# Minibinder substitutions against an HTH cro/C1-type domain-containing protein

The target was an HTH cro/C1-type domain-containing protein.

Target sequence: MKENEDMQTKEVIQQVGQLLRQIRNEQKLSLEDLAQKTGVSKLTLGKIERGETNPTLAVIWKITKGLSIPLSRLMVVGEPVAVARCGEGFAVDVGQAWHLETMFRYTKETGMEMHRACLRADSIYEPEAHHEGAIELVTVMKGKVSIQVENDVYVLNEFDSIQFEANKKHSYKNEEGEVAVLHLTMKYSS

Starting binder: SMSIDEQIENMIRIGSKQKPEPAFQRVSFLKQLRDDGSFTEAERKEILSQVRSWARRQFSVFNQ

Here is the predicted structure of the unmutated complex.
Amino acid sequence: MKENEDMQTKEVIQQVGQLLRQIRNEQKLSLEDLAQKTGVSKLTLGKIERGETNPTLAVIWKITKGLSIPLSRLMVVGEPVAVARCGEGFAVDVGQAWHLETMFRYTKETGMEMHRACLRADSIYEPEAHHEGAIELVTVMKGKVSIQVENDVYVLNEFDSIQFEANKKHSYKNEEGEVAVLHLTMKYSS
Amino acid sequence: SMSIDEQIENMIRIGSKQKPEPAFQRVSFLKQLRDDGSFTEAERKEILSQVRSWARRQFSVFNQ
Repeated sequence: MKENEDMQTKEVIQQVGQLLRQIRNEQKLSLEDLAQKTGVSKLTLGKIERGETNPTLAVIWKITKGLSIPLSRLMVVGEPVAVARCGEGFAVDVGQAWHLETMFRYTKETGMEMHRACLRADSIYEPEAHHEGAIELVTVMKGKVSIQVENDVYVLNEFDSIQFEANKKHSYKNEEGEVAVLHLTMKYSS
Repeated sequence: SMSIDEQIENMIRIGSKQKPEPAFQRVSFLKQLRDDGSFTEAERKEILSQVRSWARRQFSVFNQ
């Protein structure tokens, strides 16, 4: 949505300014010192730090080159608040049984990703095991689902949750006559 | 192998389709890298390399 994008842009501009001020303070530089090291005017640097202007890539490049730091030091890594609206995420159908919509993509900062899955009535889904070091957490948001992990079966009613190592063989089974809805979270170790 | 221009365009295309839009700073920078003629080819390569490395640290590798 346009309004949400505008608010995200304003937050990014403010965070870039905060990052720049932090780096300048870490290196014990005045704004004048920073201007001399980067070739960006003191006025422009001040506006950036106060969140009053959105610096161009050319300006960011000059700053990072002058400070001998990577671009990523001035790139925002995420939003402090994010809302994932149903139906807005990237979605895939796997066969005829499983519909998966991404709620939150993996980021290094969280170490997690989150998805909504719909499992059709009278259906089973057997995913490939994830690489080791991942924990899968599943909550039943609607319906009743049996989850098999290795040789053990766990029956989950609405609002029940399970946690298991995602590298183990597992499957989801809906023996009910209506669709089941699951929220899935993957937690990666690092 | 793809040219630098093709690599930039591909990353813009991918980033523009991602939701939610946490990538808008990255896409904006890639568009500026594409459109701003003041960058040397060496600078374009270095900037793209850094943006790609940053994006990989932020992208999900969830295998569905």

Every structure and binding verdict here came from a prediction of the interface, not a measurement.

## Q32Y/Q64Y

Q32Y/Q64Y ranked far worse than the starting design, which remained the baseline. In binder helix 2, Q32 had rested against target T56 and L57 and hydrogen-bonded to the L57 backbone, while the binder's terminal Q64 only grazed the target. The mutant could not be placed reliably, so its contacts were unknown. A bulky ring may have fitted poorly at position 32, but neither substitution was tested alone.

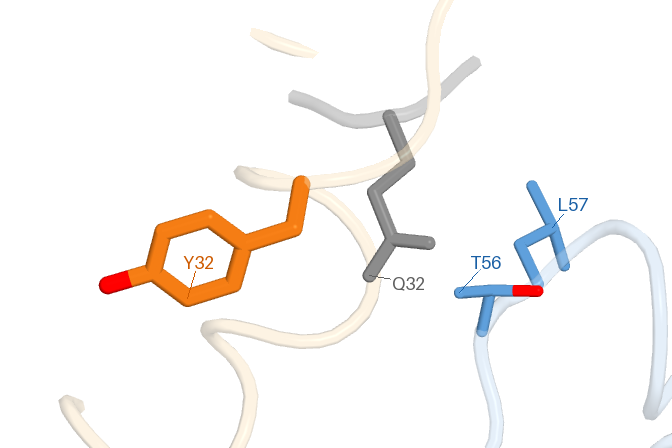
Q32Y laid onto the earlier pose, with the old side chain in gray, the new one in orange and target T56 and L57 in blue. Here and below, any dashes link polar atoms that lie close in one sampled model; the text goes by what most predictions agree on, which may be fewer bonds.

## P20S/E21A

With P20S/E21A, computed binding went up sharply, and this mutant became the baseline. In helix 2, E21 had only brushed target Q8, whereas A21 hydrogen-bonded to it through its backbone and lay against target E11. Loop residue S20 lightly touched target Q8, where proline had lacked a stable partner.

The binder shifted, bringing its F24 against target E5 and losing contacts with target L71, L100 and R105. Removing a negative charge near target E11 plausibly helped, although a freer loop may also have contributed.

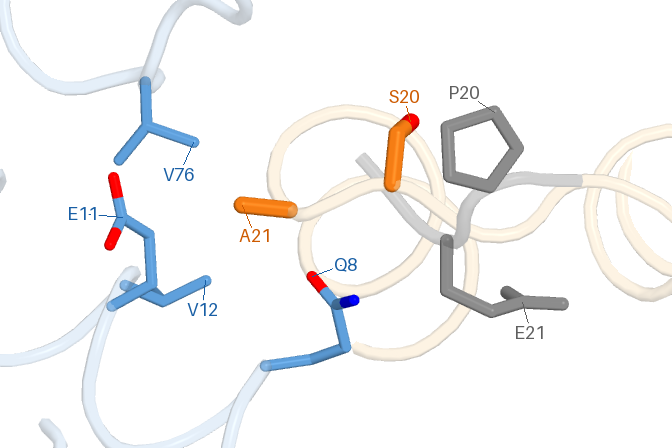
P20S/E21A with target Q8, E11, V12 and V76.

## V51L

V51L improved the modelled interface and was carried forward. Valine in helix 3 had scarcely reached target L71 and M75. Leucine settled against both, and binder I47 regained its contact with target L71 as the pose adjusted. The longer side chain probably filled this hydrophobic patch better.

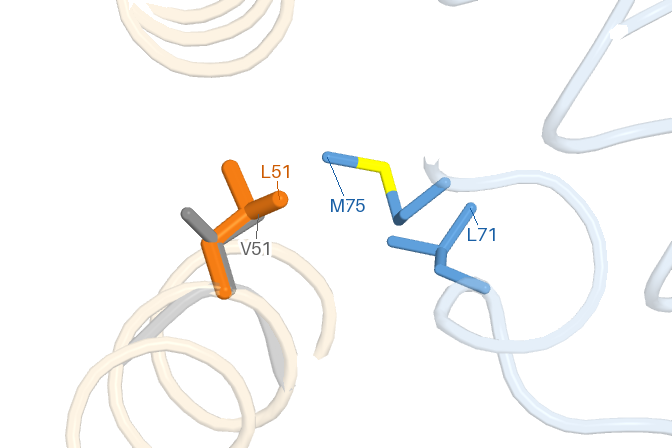
V51L with target L71 and M75.

## Q58L/S60E

Predicted affinity was essentially unchanged by Q58L/S60E, and the baseline stood. Neither position 58 in helix 3 nor position 60 in the tail engaged the target consistently, before or after. The binder moved and its F39 met target W61, with no evident benefit.

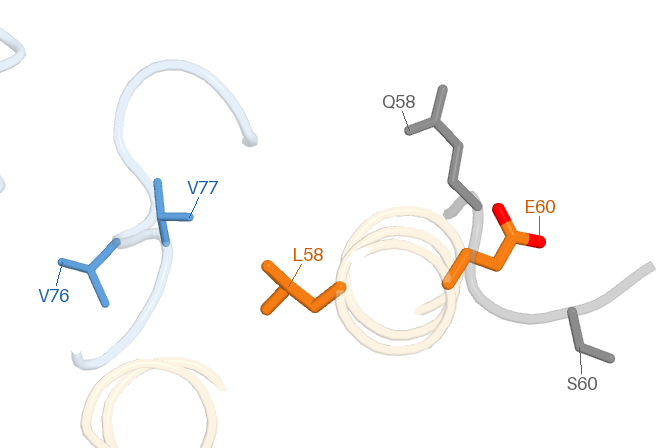
Q58L/S60E with target V76 and V77.

## E46D/Q50N

The E46D/Q50N mutant ranked worse and was dropped. Both substitutions shortened helix 3 side chains by one carbon. D46 still touched target W61 and N50 still touched target L71, but the hydrogen bond from Q50 to the L71 backbone disappeared. Binder E43 also lost its hydrogen bond to W61, and binder I47 its contact with L71. Similar chemistry apparently could not make up for shorter reach.

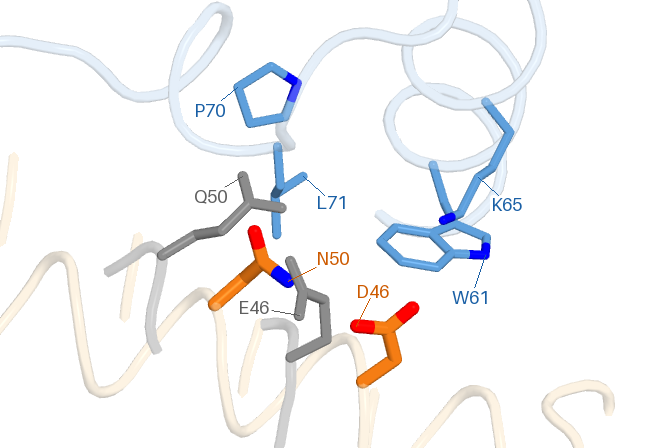
E46D/Q50N with target W61, K65, P70 and L71.

## F59Y

F59Y ranked level with the baseline and was not kept. At the end of helix 3, phenylalanine had only skimmed target E113. Tyrosine found no lasting partner in the altered pose, so its hydroxyl seemed to add nothing.

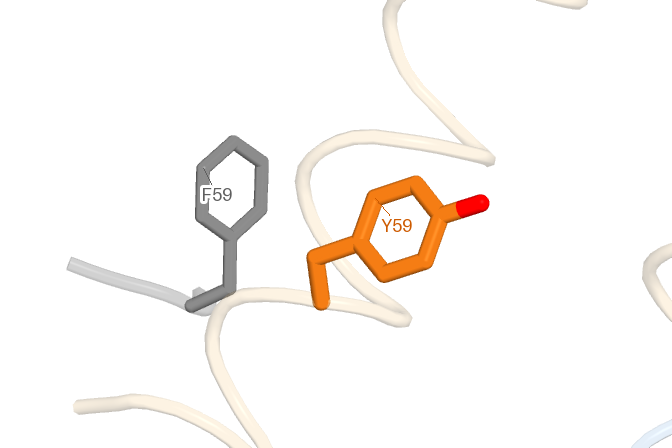
F59Y, with no target residue near enough to draw.

## F29V/R57T

Computed binding went down with F29V/R57T, which was set aside. The F29 ring in helix 2 had spanned target L57, I60 and M75. Valine reached only L57, and binder L51 lost its contact with M75 too.

In helix 3, T57 met target R105 in place of arginine's faint contact with target S72, and the binder's tail gained backbone hydrogen bonds to target W98 and Y125. These gains apparently failed to offset the thinner hydrophobic packing.

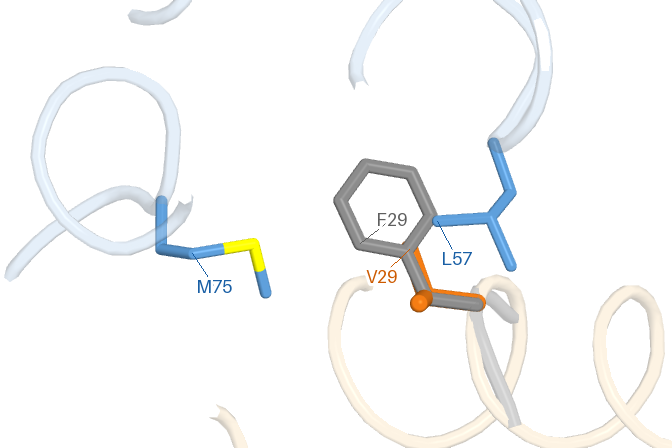
F29V with target L57 and M75.

## F24K/N63Q

Predicted affinity was lower for F24K/N63Q, so the baseline held. In helix 2, F24 had covered target E5, Q8 and T9, whereas lysine engaged only Q8, albeit with a hydrogen bond. Binder A21 lost target E11, and binder Q25 lost its hydrogen bond to the target L74 backbone. Tail position 63 gave up only a marginal contact, making loss of the broad aromatic surface the likelier cause.

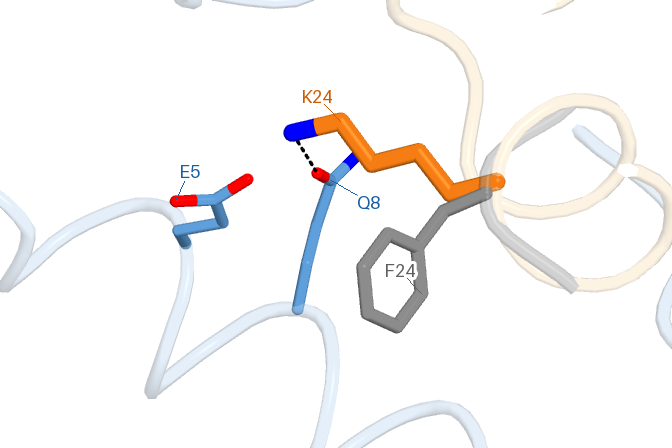
F24K with target E5 and Q8.

## Q18M/L33A

The modelled interface deteriorated with Q18M/L33A, and neither substitution was retained. Loop residue Q18 had hydrogen-bonded to the backbone of target E88, which methionine's nonpolar side chain could not reproduce. In helix 2, L33 had leaned on target L57, which alanine hardly reached. Either loss could have explained the result, and the pose also changed.

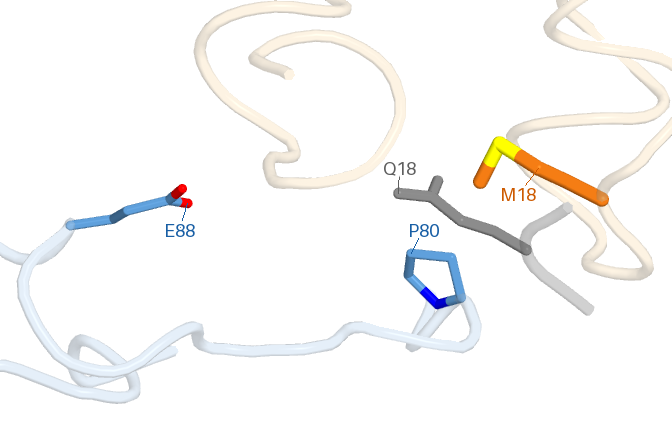
Q18M with target P80 and E88.

## F59I

F59I left computed binding about where it was and was not adopted. The binder moved, and the faint contact with target E113 vanished, as it had with tyrosine. This end of helix 3 appeared to contribute little.

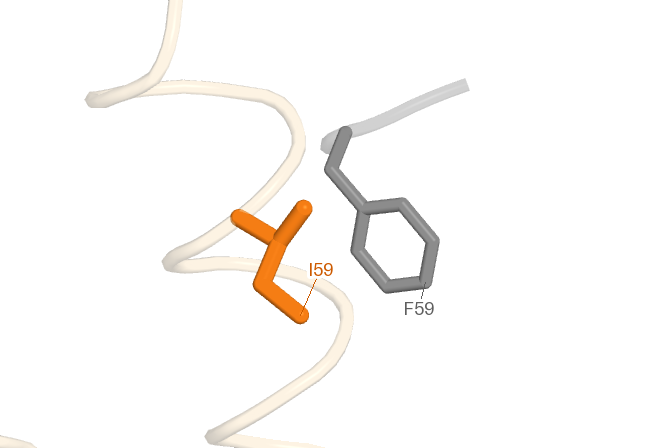
F59I, with no target residue within drawing distance.

## E46I/I47M

E46I/I47M ranked far worse and was discarded. Both helix 3 positions kept their partners: target W61 for residue 46, and target L57, W61 and L71 for residue 47. Binder Q50 even gained a contact with target P70, so the contacts did not explain the drop. Losing a charge, or replacing a branched side chain with a flexible one, may have mattered.

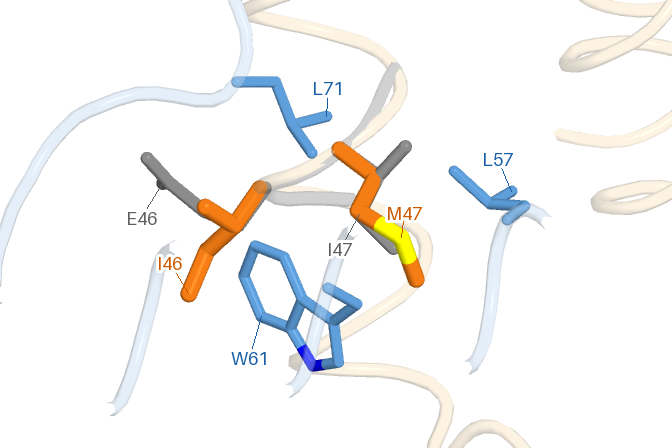
E46I/I47M with target L57, W61 and L71.

## K17Y

K17Y made no appreciable difference to predicted affinity, and the baseline stayed. Lysine in helix 1 had lain against target E88, while tyrosine held no consistent contact. Binder F39 picked up target W61, so the lysine contact was presumably either minor or compensated.

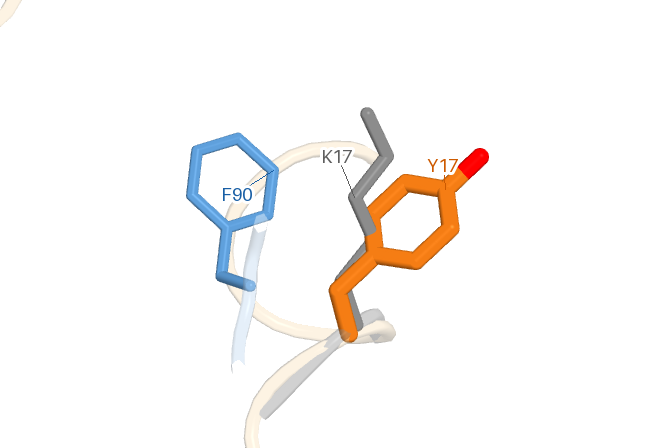
K17Y with target F90.

## R26L/F62R

R26L/F62R ranked better and became the baseline. Position 26 in helix 2 only grazed target M75 with either side chain. In the tail, F62 had rested on target L100, while arginine had no stable partner. The pose moved, but the contacts offered no explanation for the gain, and neither substitution could be credited alone.

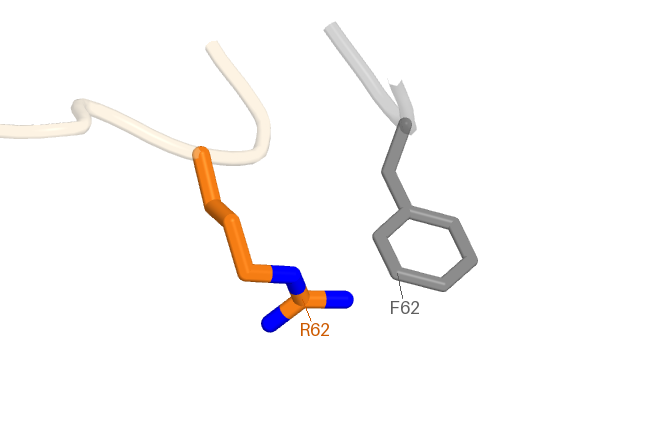
F62R, with no target residue close enough to show.

## F39M/Q50S

Computed binding went down steeply with F39M/Q50S, which was not kept. Loop residue M39 preserved phenylalanine's contacts with target L57 and A58. S50 still touched target L71 but lacked glutamine's hydrogen bond to its backbone.

Binder E43 and I47 came away from target W61 and L71 respectively, while binder E46 gained a salt bridge to target K65. The resemblance to E46D/Q50N suggested that shortening residue 50 was at least partly responsible.

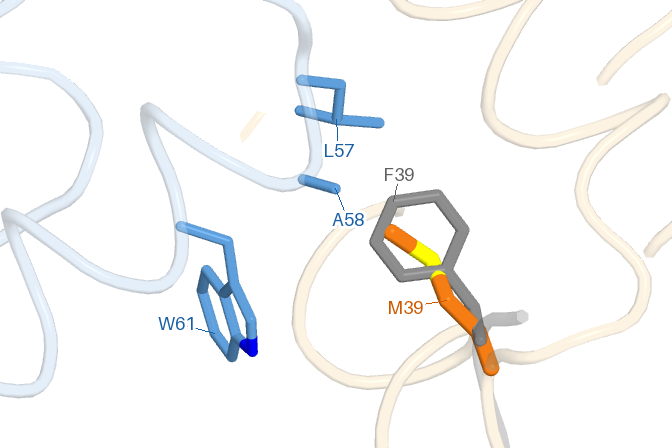
F39M with target L57, A58 and W61.

## I47Y/R57M

For I47Y/R57M, predicted affinity was far lower, leaving the baseline in place. Y47 kept target L57 and W61 but lost L71, and binder E43 no longer hydrogen-bonded to W61. Binder position 57 merely traded one glancing contact for another. The large, partly polar tyrosine probably did not fit isoleucine's space, consistent with the displaced pose.

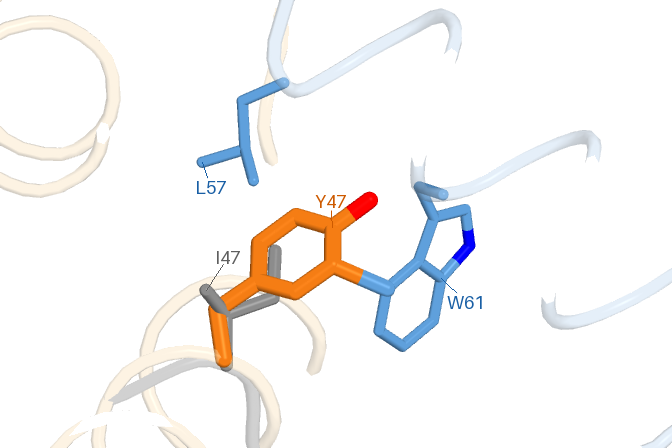
I47Y with target L57 and W61.

## E43P/Q50G

The modelled interface deteriorated under E43P/Q50G, and the mutant was dropped. P43 scarcely reached target W61 and G50 disengaged from target L71, removing the hydrogen bond at each site. Binder I47 again lost L71, and binder E46 again formed a salt bridge with target K65. Proline and glycine may also have destabilized helix 3.

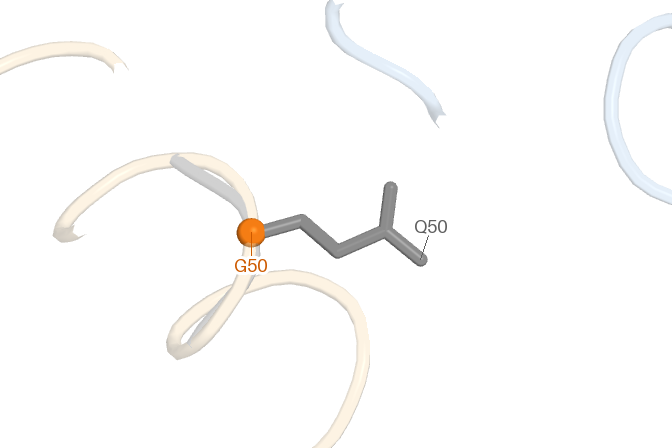
Q50G, with no target residue near enough to include.

## A21L

A21L ranked about the same as the baseline, so alanine stayed. Alanine had contacted target E11, and leucine additionally reached target Q8, V12, V76, G78 and E79. Covering polar groups with a nonpolar side chain may have cancelled the benefit of the extra packing.

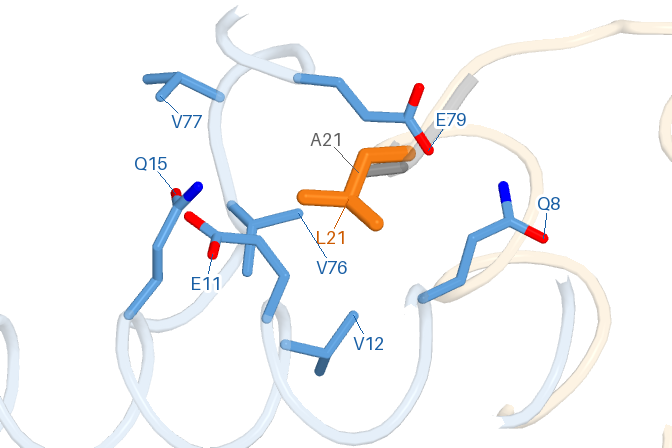
A21L with target Q8, E11, V12, Q15, V76, V77 and E79.

## The resulting design

The best design carried P20S/E21A, V51L and R26L/F62R. It ranked far better than the start, and its interface was predicted with confidence.

Final binder: SMSIDEQIENMIRIGSKQKSAPAFQLVSFLKQLRDDGSFTEAERKEILSQLRSWARRQFSVRNQ

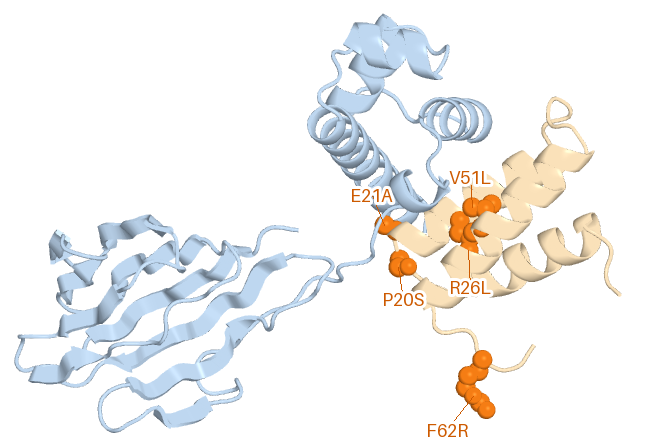
The final complex, with the target in pale blue, the binder in pale orange and side chains that differ from the start as orange spheres.

## What the target wanted from a binder

The predictions favored hydrophobic coverage of target L57, I60, W61, L71 and M75, supplied by binder F29, L33, F39, I47, L51 and W54. The clearest evidence was for leucine over valine at 51. Paired substitutions also pointed toward large aromatics at 24 and 29, leucine at 33 and isoleucine at 47.

Around that patch, the models favored polar side chains long enough to make specific hydrogen bonds: binder Q32 and Q50 to the target backbone, and binder E43 to target W61. Binder Q25 made similar backbone bonds but, like W54, was never varied. Near target E11, an uncharged residue at binder position 21 appeared suitable, with alanine and leucine ranking alike.

The predictions argued against shrinking the hydrophobic anchors, shortening residue 50, placing tyrosine at 32 or 47, or combining E46I with I47M, although all of that evidence came from double mutants. Substitutions at binder positions 17 and 58 to 60 made little difference to computed binding.